Editing an antibody against a HicB family antitoxin

The target is a bacterial HicB family antitoxin from a type II toxin-antitoxin system, possibly a single domain of it. Its site combines strands and loops spanning F26 to Y46 with helical surfaces around E50 to T66, V75 and L106 to I110.

Target sequence: MSSLHLTADLGFKNEKYHVGLSLVEFEEDNVTIIYSPALDLSGYGYTQSEAKQSFWEALHEFFRYTNNKKTLDKVLKELGWDIKGSKKKPKFNPPKDSDLVSINPLYNEIVNNKSYKVSREDVEFAY

Starting antibody Fv: VH: DVQLVESGGGLVQPGGSRKLSCAASGFTLRFFPMHWVRQAPEMGLEWVAYIFNNLVIKYYGDTVKGRFTISRDNPKNTLFLQMTSLRSEDTAMYYCARDNPGFTKSKGTQKYWGQGTSVTVSS VL: NIMLTQSPSSLAVSAGERVTMSCKSTQSFSDDDEASNYYAWYQQKPGQSPKLLIYWMSNRASGVPDRFTGSGSGTDFTLTINSVQPEDLAVYYCHQYYEQSTFGGGTKLEIK

A model of the two together, with the target as the first chain:
């Protein structure tokens, strides 16, 4: 399994955070898909390497976009994340995989109906 | 086979509204970023809107920002373009397109295109 | 805003000839080494939707014949067709997709 380390350079928040996220990898229409159920976010490519790069870029853009809009905490809460701590030092807790499989119809479909691989990735982002 | 079929075009008066649809088949729309691109009569192409491979990230061309909204219904495998405050310069063939995998950092390129649906804004 | 100027606006050639068409940008992004790679080319045959030919400056899309070649740097970009075929009758559009998404005005290719 590979580990992904990403830093979103947003310029308005300098605190860095780490979360572990499960990724599922499968193919559709001869395209490799890498999907994060916790972020409802995917990358894709004609090869595994392209799909990983695409996912990294999607991840970076997701954090950049939501931080610029000041919506990251709202979006994560809507995705089932638990955000604790103070506004200056928040603590980001992603949903458990077991919860996601139960309540996310898309993720449930993938794990029940597709040939897939699972990986665990450490994601670093600025907030 | 990948297919994209646009619908919902037609004649609209200035200031009017219209919602375009793009039915996707042969792939799961949810996993791909999608585009709307338009082509005015005897003119070139103009990028209109982009929705990322989640529901959060959306981008719009400057000429339509604030007036058009891209969205999708993942269970129905359908992409939408809601257009409001239509102007004569919005007259065009509207294409939906699936993003092309590659080394893109914001708005990508368009691999598969539908046949288009025509919108005419005329008084 | 960035503009793309394509030249010539139209041309006619015989089958088998080499064709080169130009796309020039009003602006480069010298603060990003990769910015000049965000160029693509599309083919639009009469009565059809556009078809992606080239992306990332020089990558051919799947199913595109190897007679199509994209190249360039800075503000100057080129599509070359090494041995034009009758089915290459089309309008060709360049596309810059770094930060903004802008298409050129097109080059119409006719085959004698």
């Amino acid at each position: 399994m590979s580990s992904l380390h990403l830093t979103a350079d947003l310029g308005f928040k300098n605190e860095k955070y780490h979360v572990g996220l499960s990724l599922v990898e499968f193919e559709e229409d001869n395209v490799t898909i890498i999907y994060s159920p916790a972020l409802d976010l995917s990358g894709y490519g004609y090869t595994q390497s392209e799909a990983k790069q695409s996912f990294w870029e999607a991840l970076h853009e997701f954090f950049r976009y939501t931080n610029n809009k000041k919506t990251l905490d709202k979006v994560l809460k809507e995705l089932g994340w638990d955000i604790k701590g103070s506004k200056k030092k928040p603590k980001f807790n992603p949903p458990k995989d077991s919860d996601l499989v139960s309540i996310n119809p898309l993720y449930n479909e993938i794990v029940n109906n597709k040939s897939y691989k699972v990986s665990r990735e450490d994601v670093e982002f600025a907030y | 086979d990948v297919q994209l079929v646009e619908s919902g075009g037609g004649l609209v008066q200035p200031g009017g509204s219209r919602k375009l649809s793009c039915a996707a088949s042969g792939f799961t729309l949810r996993f791909f970023p999608m585009h709307w691109v338009r082509q005015a009569p005897e003119m070139g192409l103009e990028w209109v809107a982009y929705i990322f491979n989640n529901l959060v990230i959306k981008y719009y061309g400057d000429t339509v920002k604030g007036r058009f909204t891209i969205s999708r219904d993942n269970p129905k495998n359908t992409l939408f373009l809601q257009m409001t405050s239509l102007r004569s310069e919005d007259t065009a063939m509207y294409y939906c397109a699936r993003d092309n995998p590659g080394f893109t950092k914001s708005k990508g390129t368009q691999k598969y295109w539908g046949q288009g649906t025509s919108v005419t804004v005329s008084s | 805003n960035i503009m793309l100027t394509q030249s010539p606006s139209s041309l006619a050639v015989s089958a088998g000839e080499r064709v080169t068409m130009s796309c020039k940008s009003t602006q480069s992004f010298s603060d990003d080494d990769e910015a000049s790679n965000y160029y693509a080319w599309y083919q639009q045959k009469p009565g059809q939707s556009p078809k992606l030919l080239i992306y990332w400056m020089s990558n051919r899309a799947s199913g595109v014949p190897d007679r199509f070649t994209g190249s360039g740097s800075g503000t100057d970009f080129t599509l070359t067709i090494n041995s034009v075929q009758p089915e290459d009758l089309a309008v060709y559009y360049c596309h810059q997709y770094y930060e903004q998404s802008t298409f050129g005005g097109g080059t119409k290719l006719e085959i004698k």

All structures were predictions, and every effect on binding was computed from them rather than measured. Numbering is sequential along each chain. Antibody residues are labelled heavy or light; all others belong to the target. Each step was compared with the reference, the best design so far.

Step 1 changed F to N at heavy position 32 and N to Q at heavy 53. The phenylalanine had rested against V31, I33 and Y44, and the asparagine had hydrogen-bonded to the backbone and side chain of S42. Computed binding went down. Heavy N32 only grazed the target, and heavy Q53 kept the backbone bond but lost the other. Either loss could have been responsible.

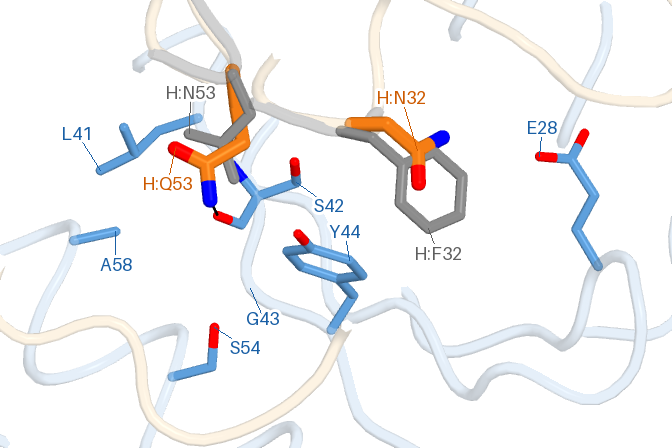
Heavy F32N and N53Q near target E28, S42 and Y44, with old side chains gray, new ones orange and target residues blue. In every panel, a dashed line is a polar contact in that particular model; the text follows the consensus of the predictions, so the two can differ.

Step 2 changed G to K at heavy position 26, which brushed D29, and K to T at heavy 105, which had no stable contact. Predicted affinity stayed about level. Heavy K26 found no partner and heavy T105 only skimmed E57, suggesting that neither added much.

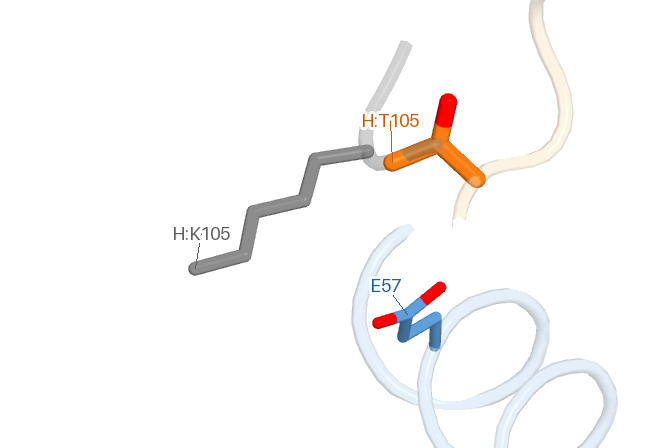
Heavy K105T beside target E57.

Step 3 changed R to K at heavy position 30 and K to I at the unengaged heavy 105. The arginine had touched L106 and formed a salt bridge with D40. The pair was predicted to be harmless. Lysine preserved those interactions, while heavy I105 met E57, A58 and E61. Small losses at heavy F31, F32 and F52 may have offset that gain.

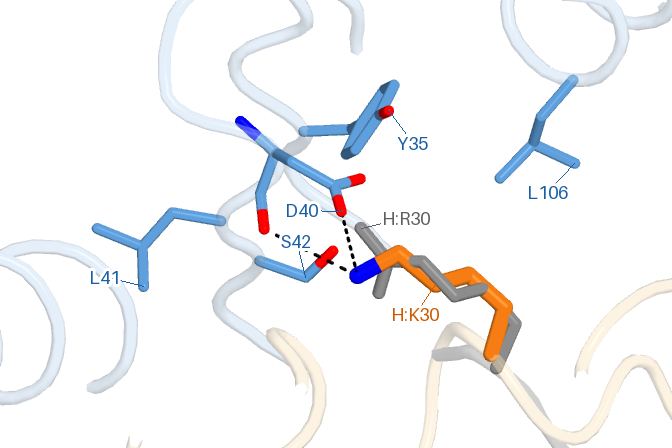
Heavy R30K with target D40 and L106.

Step 4 changed R to Y at heavy position 98, previously salt-bridged to D29, and G to L at heavy 102, previously without a lasting contact. This design was predicted to bind worse. Heavy Y98 had no partner, and heavy L102 scarcely reached Y46 and E50. The lost charge pair or the bulk replacing a flexible glycine may have hurt.

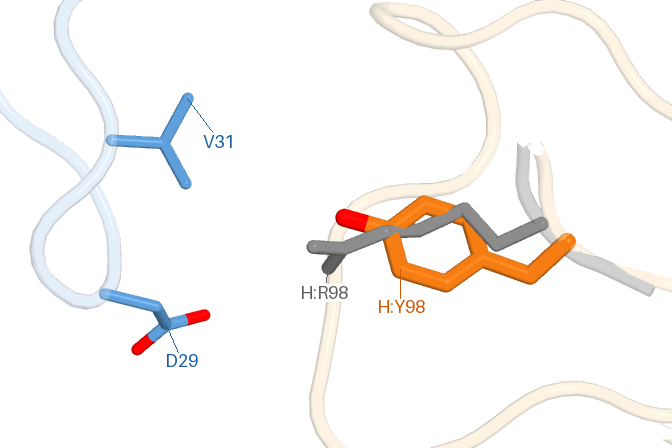
Heavy R98Y near target D29 and V31.

Step 5 changed F to Y at heavy position 32, whose ring lay against V31, I33 and Y44, and N to D at heavy 100, which brushed Y44 and Y46. Predicted affinity increased, and this design became the reference. Heavy Y32 retained V31 and Y44, while heavy D100 hydrogen-bonded to Y46. A carboxylate is a good acceptor for a tyrosine hydroxyl, though neither edit was tested alone. The heavy R98 salt bridge disappeared, so it was apparently dispensable here.

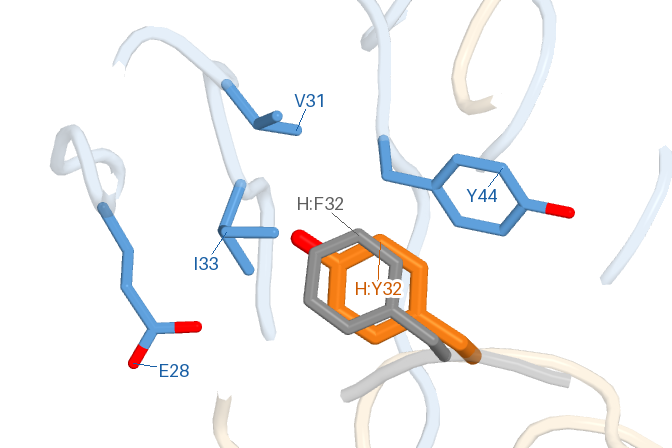
Heavy F32Y among target V31, I33 and Y44.

Step 6 changed P to D at heavy position 33, which leaned on Y44, and G to H at heavy 102, which grazed Y46 and E50. The edits were predicted to destabilize the complex. Yet heavy D33 added a backbone hydrogen bond with Y44, and heavy H102 met Y46. The contacts did not explain the decline; proline and glycine may have mattered for loop shape.

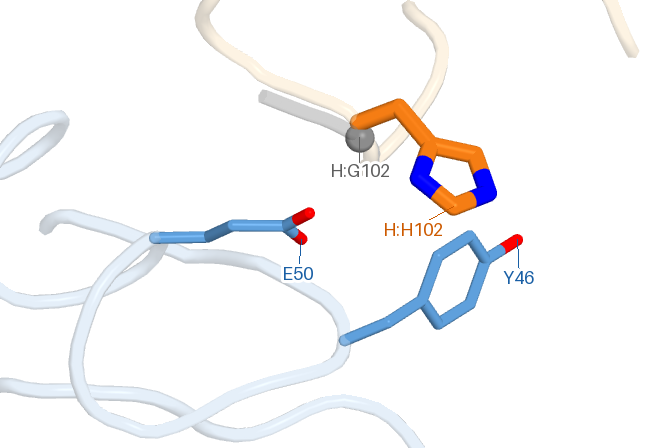
Heavy G102H beside target Y46 and E50.

Step 7 changed F to L at heavy position 27, in faint contact with E28, and D to G at light position 31, which had no stable contact. Computed binding fell. Both positions remained as uninvolved as before, and heavy Y32 and K111 even gained hydrogen bonds, leaving the cause unclear.

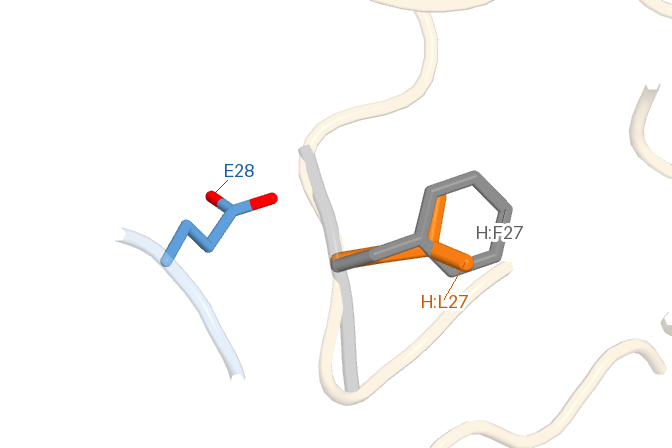
Heavy F27L near target E28.

Step 8 again changed F to L at heavy position 27, now with T to W at heavy 28. The phenylalanine had skimmed E28, and the threonine had hydrogen-bonded to it. Predicted affinity decreased. Heavy W28 kept the hydrogen bonding and added contact with L106, so lost contacts were no explanation. Suspicion fell on the leucine shared with step 7, although it was never isolated.

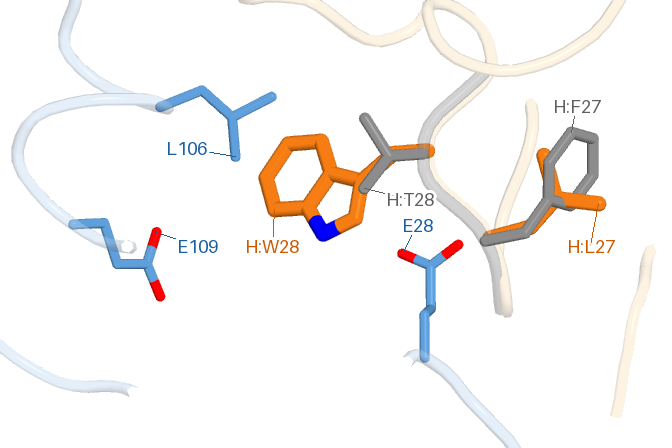
Heavy F27L and T28W with target E28, L106 and E109.

Step 9 changed R to Y at heavy position 30 and Y to L at heavy 32. The arginine had engaged Y35, D40 and L106, and the tyrosine had covered V31 and Y44. The combination was predicted to be harmful. Heavy Y30 traded the D40 salt bridge for a hydrogen bond, and heavy L32 lost V31. Both the charge and the broad ring may have been missed.

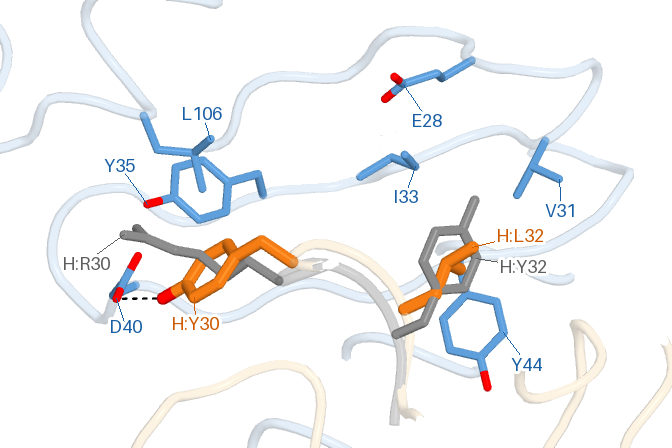
Heavy R30Y and Y32L near target V31, D40, Y44 and L106.

Step 10 changed F to D at heavy position 103, which lay against E50 and Q53, and Y to F at light 98, which brushed M1 and S2. Computed binding hardly moved. Heavy D103 only grazed E50 and light F98 had no steady partner, so the original contacts probably contributed little.

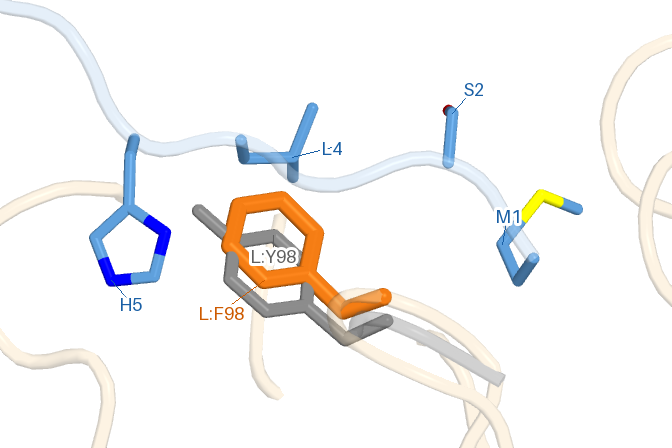
Light Y98F near target M1 and S2.

Step 11 changed Y to H at heavy position 32, over V31 and Y44, and K to R at heavy 107. The lysine had touched Y44, hydrogen-bonded to S54 and paired with E57. The result was predicted to bind worse. Heavy H32 made only glancing contacts, and heavy R107 disengaged despite keeping its charge. Side-chain shape may have mattered at both positions.

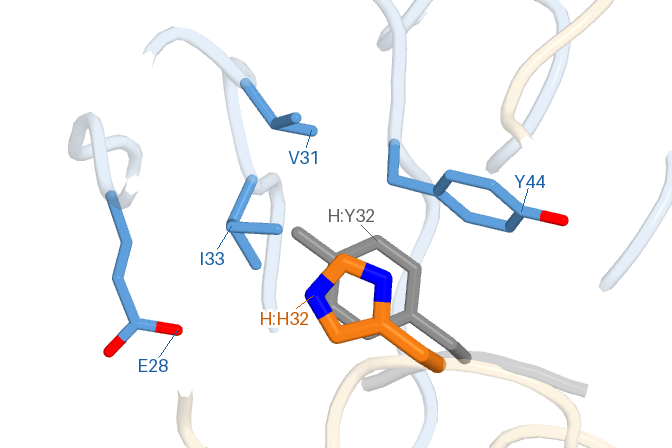
Heavy Y32H with target V31, I33 and Y44.

Step 12 changed N to Y at heavy position 53, hydrogen-bonded to S42, and G to N at heavy 102, just within reach of Y46 and E50. Computed binding dropped. Heavy Y53 spread over L41, S42, Y44 and A58 but lost the hydrogen bonds, while heavy N102 made little contact. Extra surface may have been a poor substitute for a precise polar fit, or the glycine may again have been missed.

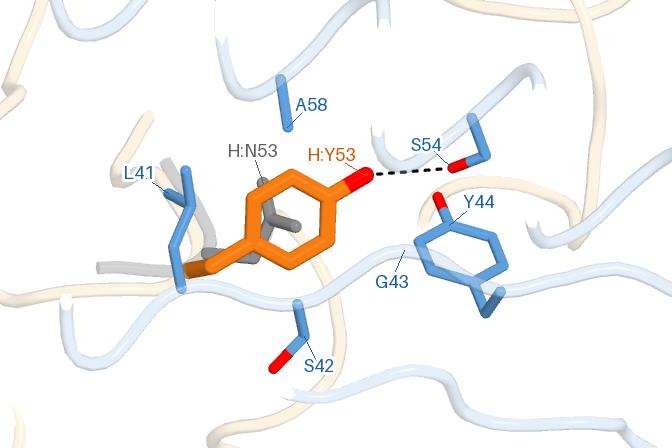
Heavy N53Y among target L41, S42, Y44 and A58.

Step 13 changed F to Y at heavy position 31 and K to F at heavy 58. The phenylalanine had nestled among F26, I33, Y35, S42 and L106, and the lysine had brushed Y65. Predicted affinity was essentially unchanged. Heavy Y31 kept all but L106, and heavy F58 formed a backbone hydrogen bond with Y65. The similar ring probably filled the patch about as well.

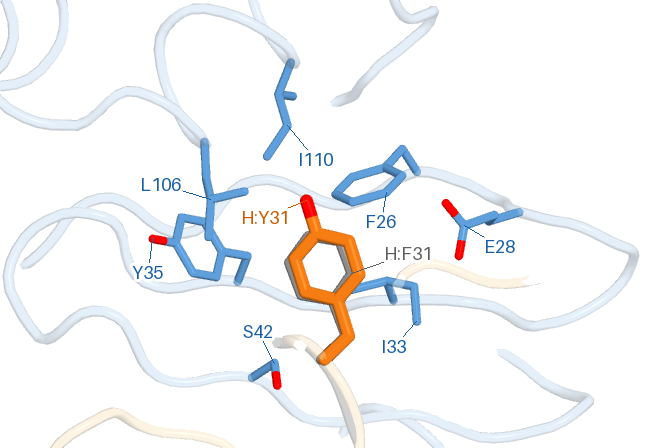
Heavy F31Y with target F26, I33, Y35 and L106.

Step 14 changed F to D at heavy position 27, which skimmed E28, and F to W at heavy 31, in that same largely hydrophobic patch. The pair was predicted to stabilize the complex and became the reference. Heavy W31 kept the old contacts, reached I110 and hydrogen-bonded to E28. Heavy R30 switched its salt bridge from D40 to E109, and heavy T28 lost its bonds to E28. Since heavy D27 sat near the like-charged D29, the larger indole with its NH donor seemed the likelier contributor, though it was not tested alone.

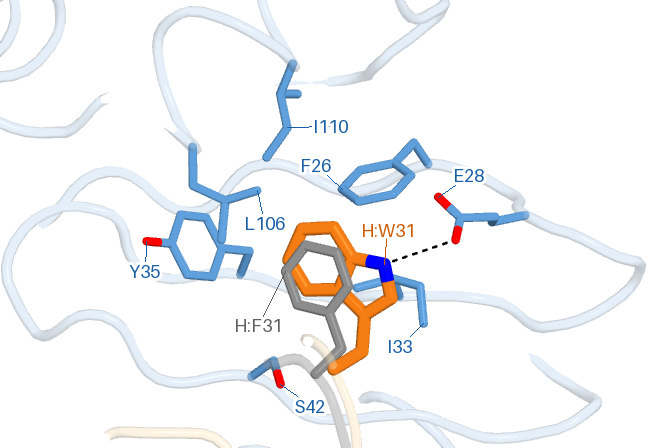
Heavy F31W with target F26, E28, Y35 and I110.

Step 15 changed P to G at heavy position 101, which rested on V31 and Y46, and K to L at heavy 107, salt-bridged to E57. Computed binding went down sharply. The antibody shifted, with heavy G101 making a backbone hydrogen bond to S54 and heavy L107 lying against E57, A58 and E61. Heavy D100 lost Y46, heavy P33 lost Y44 and heavy W31 lost I110. Removing a rigid proline and a charge pair together plausibly unsettled the third heavy-chain binding loop.

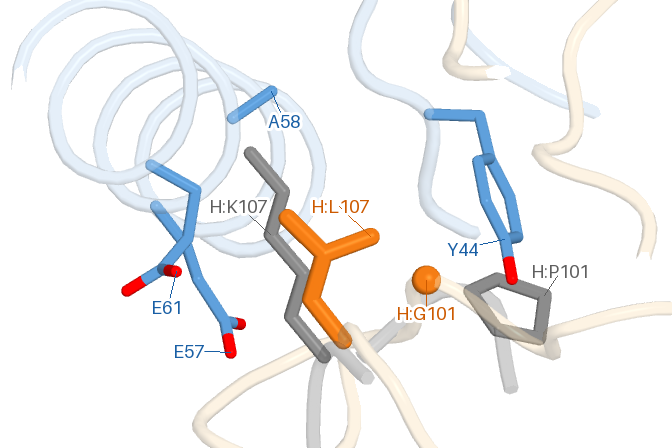
Heavy P101G and K107L near target Y44, E57, A58 and E61, with the old binder laid onto the new pose.

The best design came from step 14 and carried heavy F27D, F31W, F32Y and N100D. It was predicted to bind better than the start, with a confidently modelled interface.

Final sequence: VH: DVQLVESGGGLVQPGGSRKLSCAASGDTLRWYPMHWVRQAPEMGLEWVAYIFNNLVIKYYGDTVKGRFTISRDNPKNTLFLQMTSLRSEDTAMYYCARDDPGFTKSKGTQKYWGQGTSVTVSS VL: NIMLTQSPSSLAVSAGERVTMSCKSTQSFSDDDEASNYYAWYQQKPGQSPKLLIYWMSNRASGVPDRFTGSGSGTDFTLTINSVQPEDLAVYYCHQYYEQSTFGGGTKLEIK

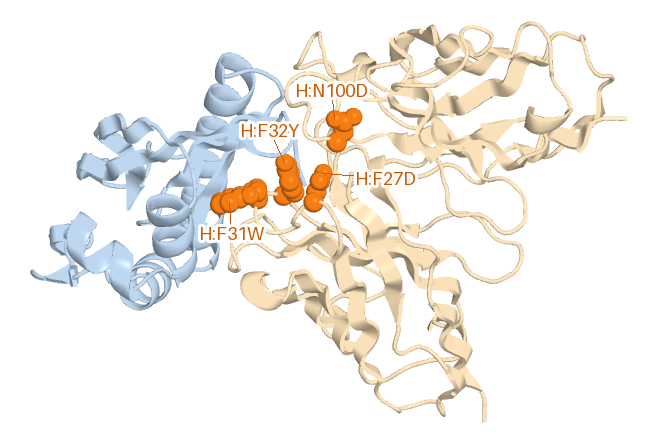
The whole final complex, target pale blue and binder pale orange, with side chains differing from the start as orange spheres.

The predictions favored an interface carried by the heavy chain. They favored a large aromatic, particularly tryptophan, at heavy 31 against F26, I33, Y35, L106 and I110, and tyrosine or phenylalanine at heavy 32 over V31 and Y44. The preferred polar partners were a positive charge at heavy 30 for D40 or E109, asparagine at heavy 53 for S42, aspartate at heavy 100 for Y46, and lysine at heavy 107 for E57. Heavy F52, V56, I57 and Y59 lined the helix from A58 to Y65 but were never varied.

The predictions disfavored smaller side chains at heavy 32, larger ones at heavy 53, leucine at heavy 27, and replacing heavy P33, P101 or G102. Because edits always came in pairs, each of these preferences remains an inference.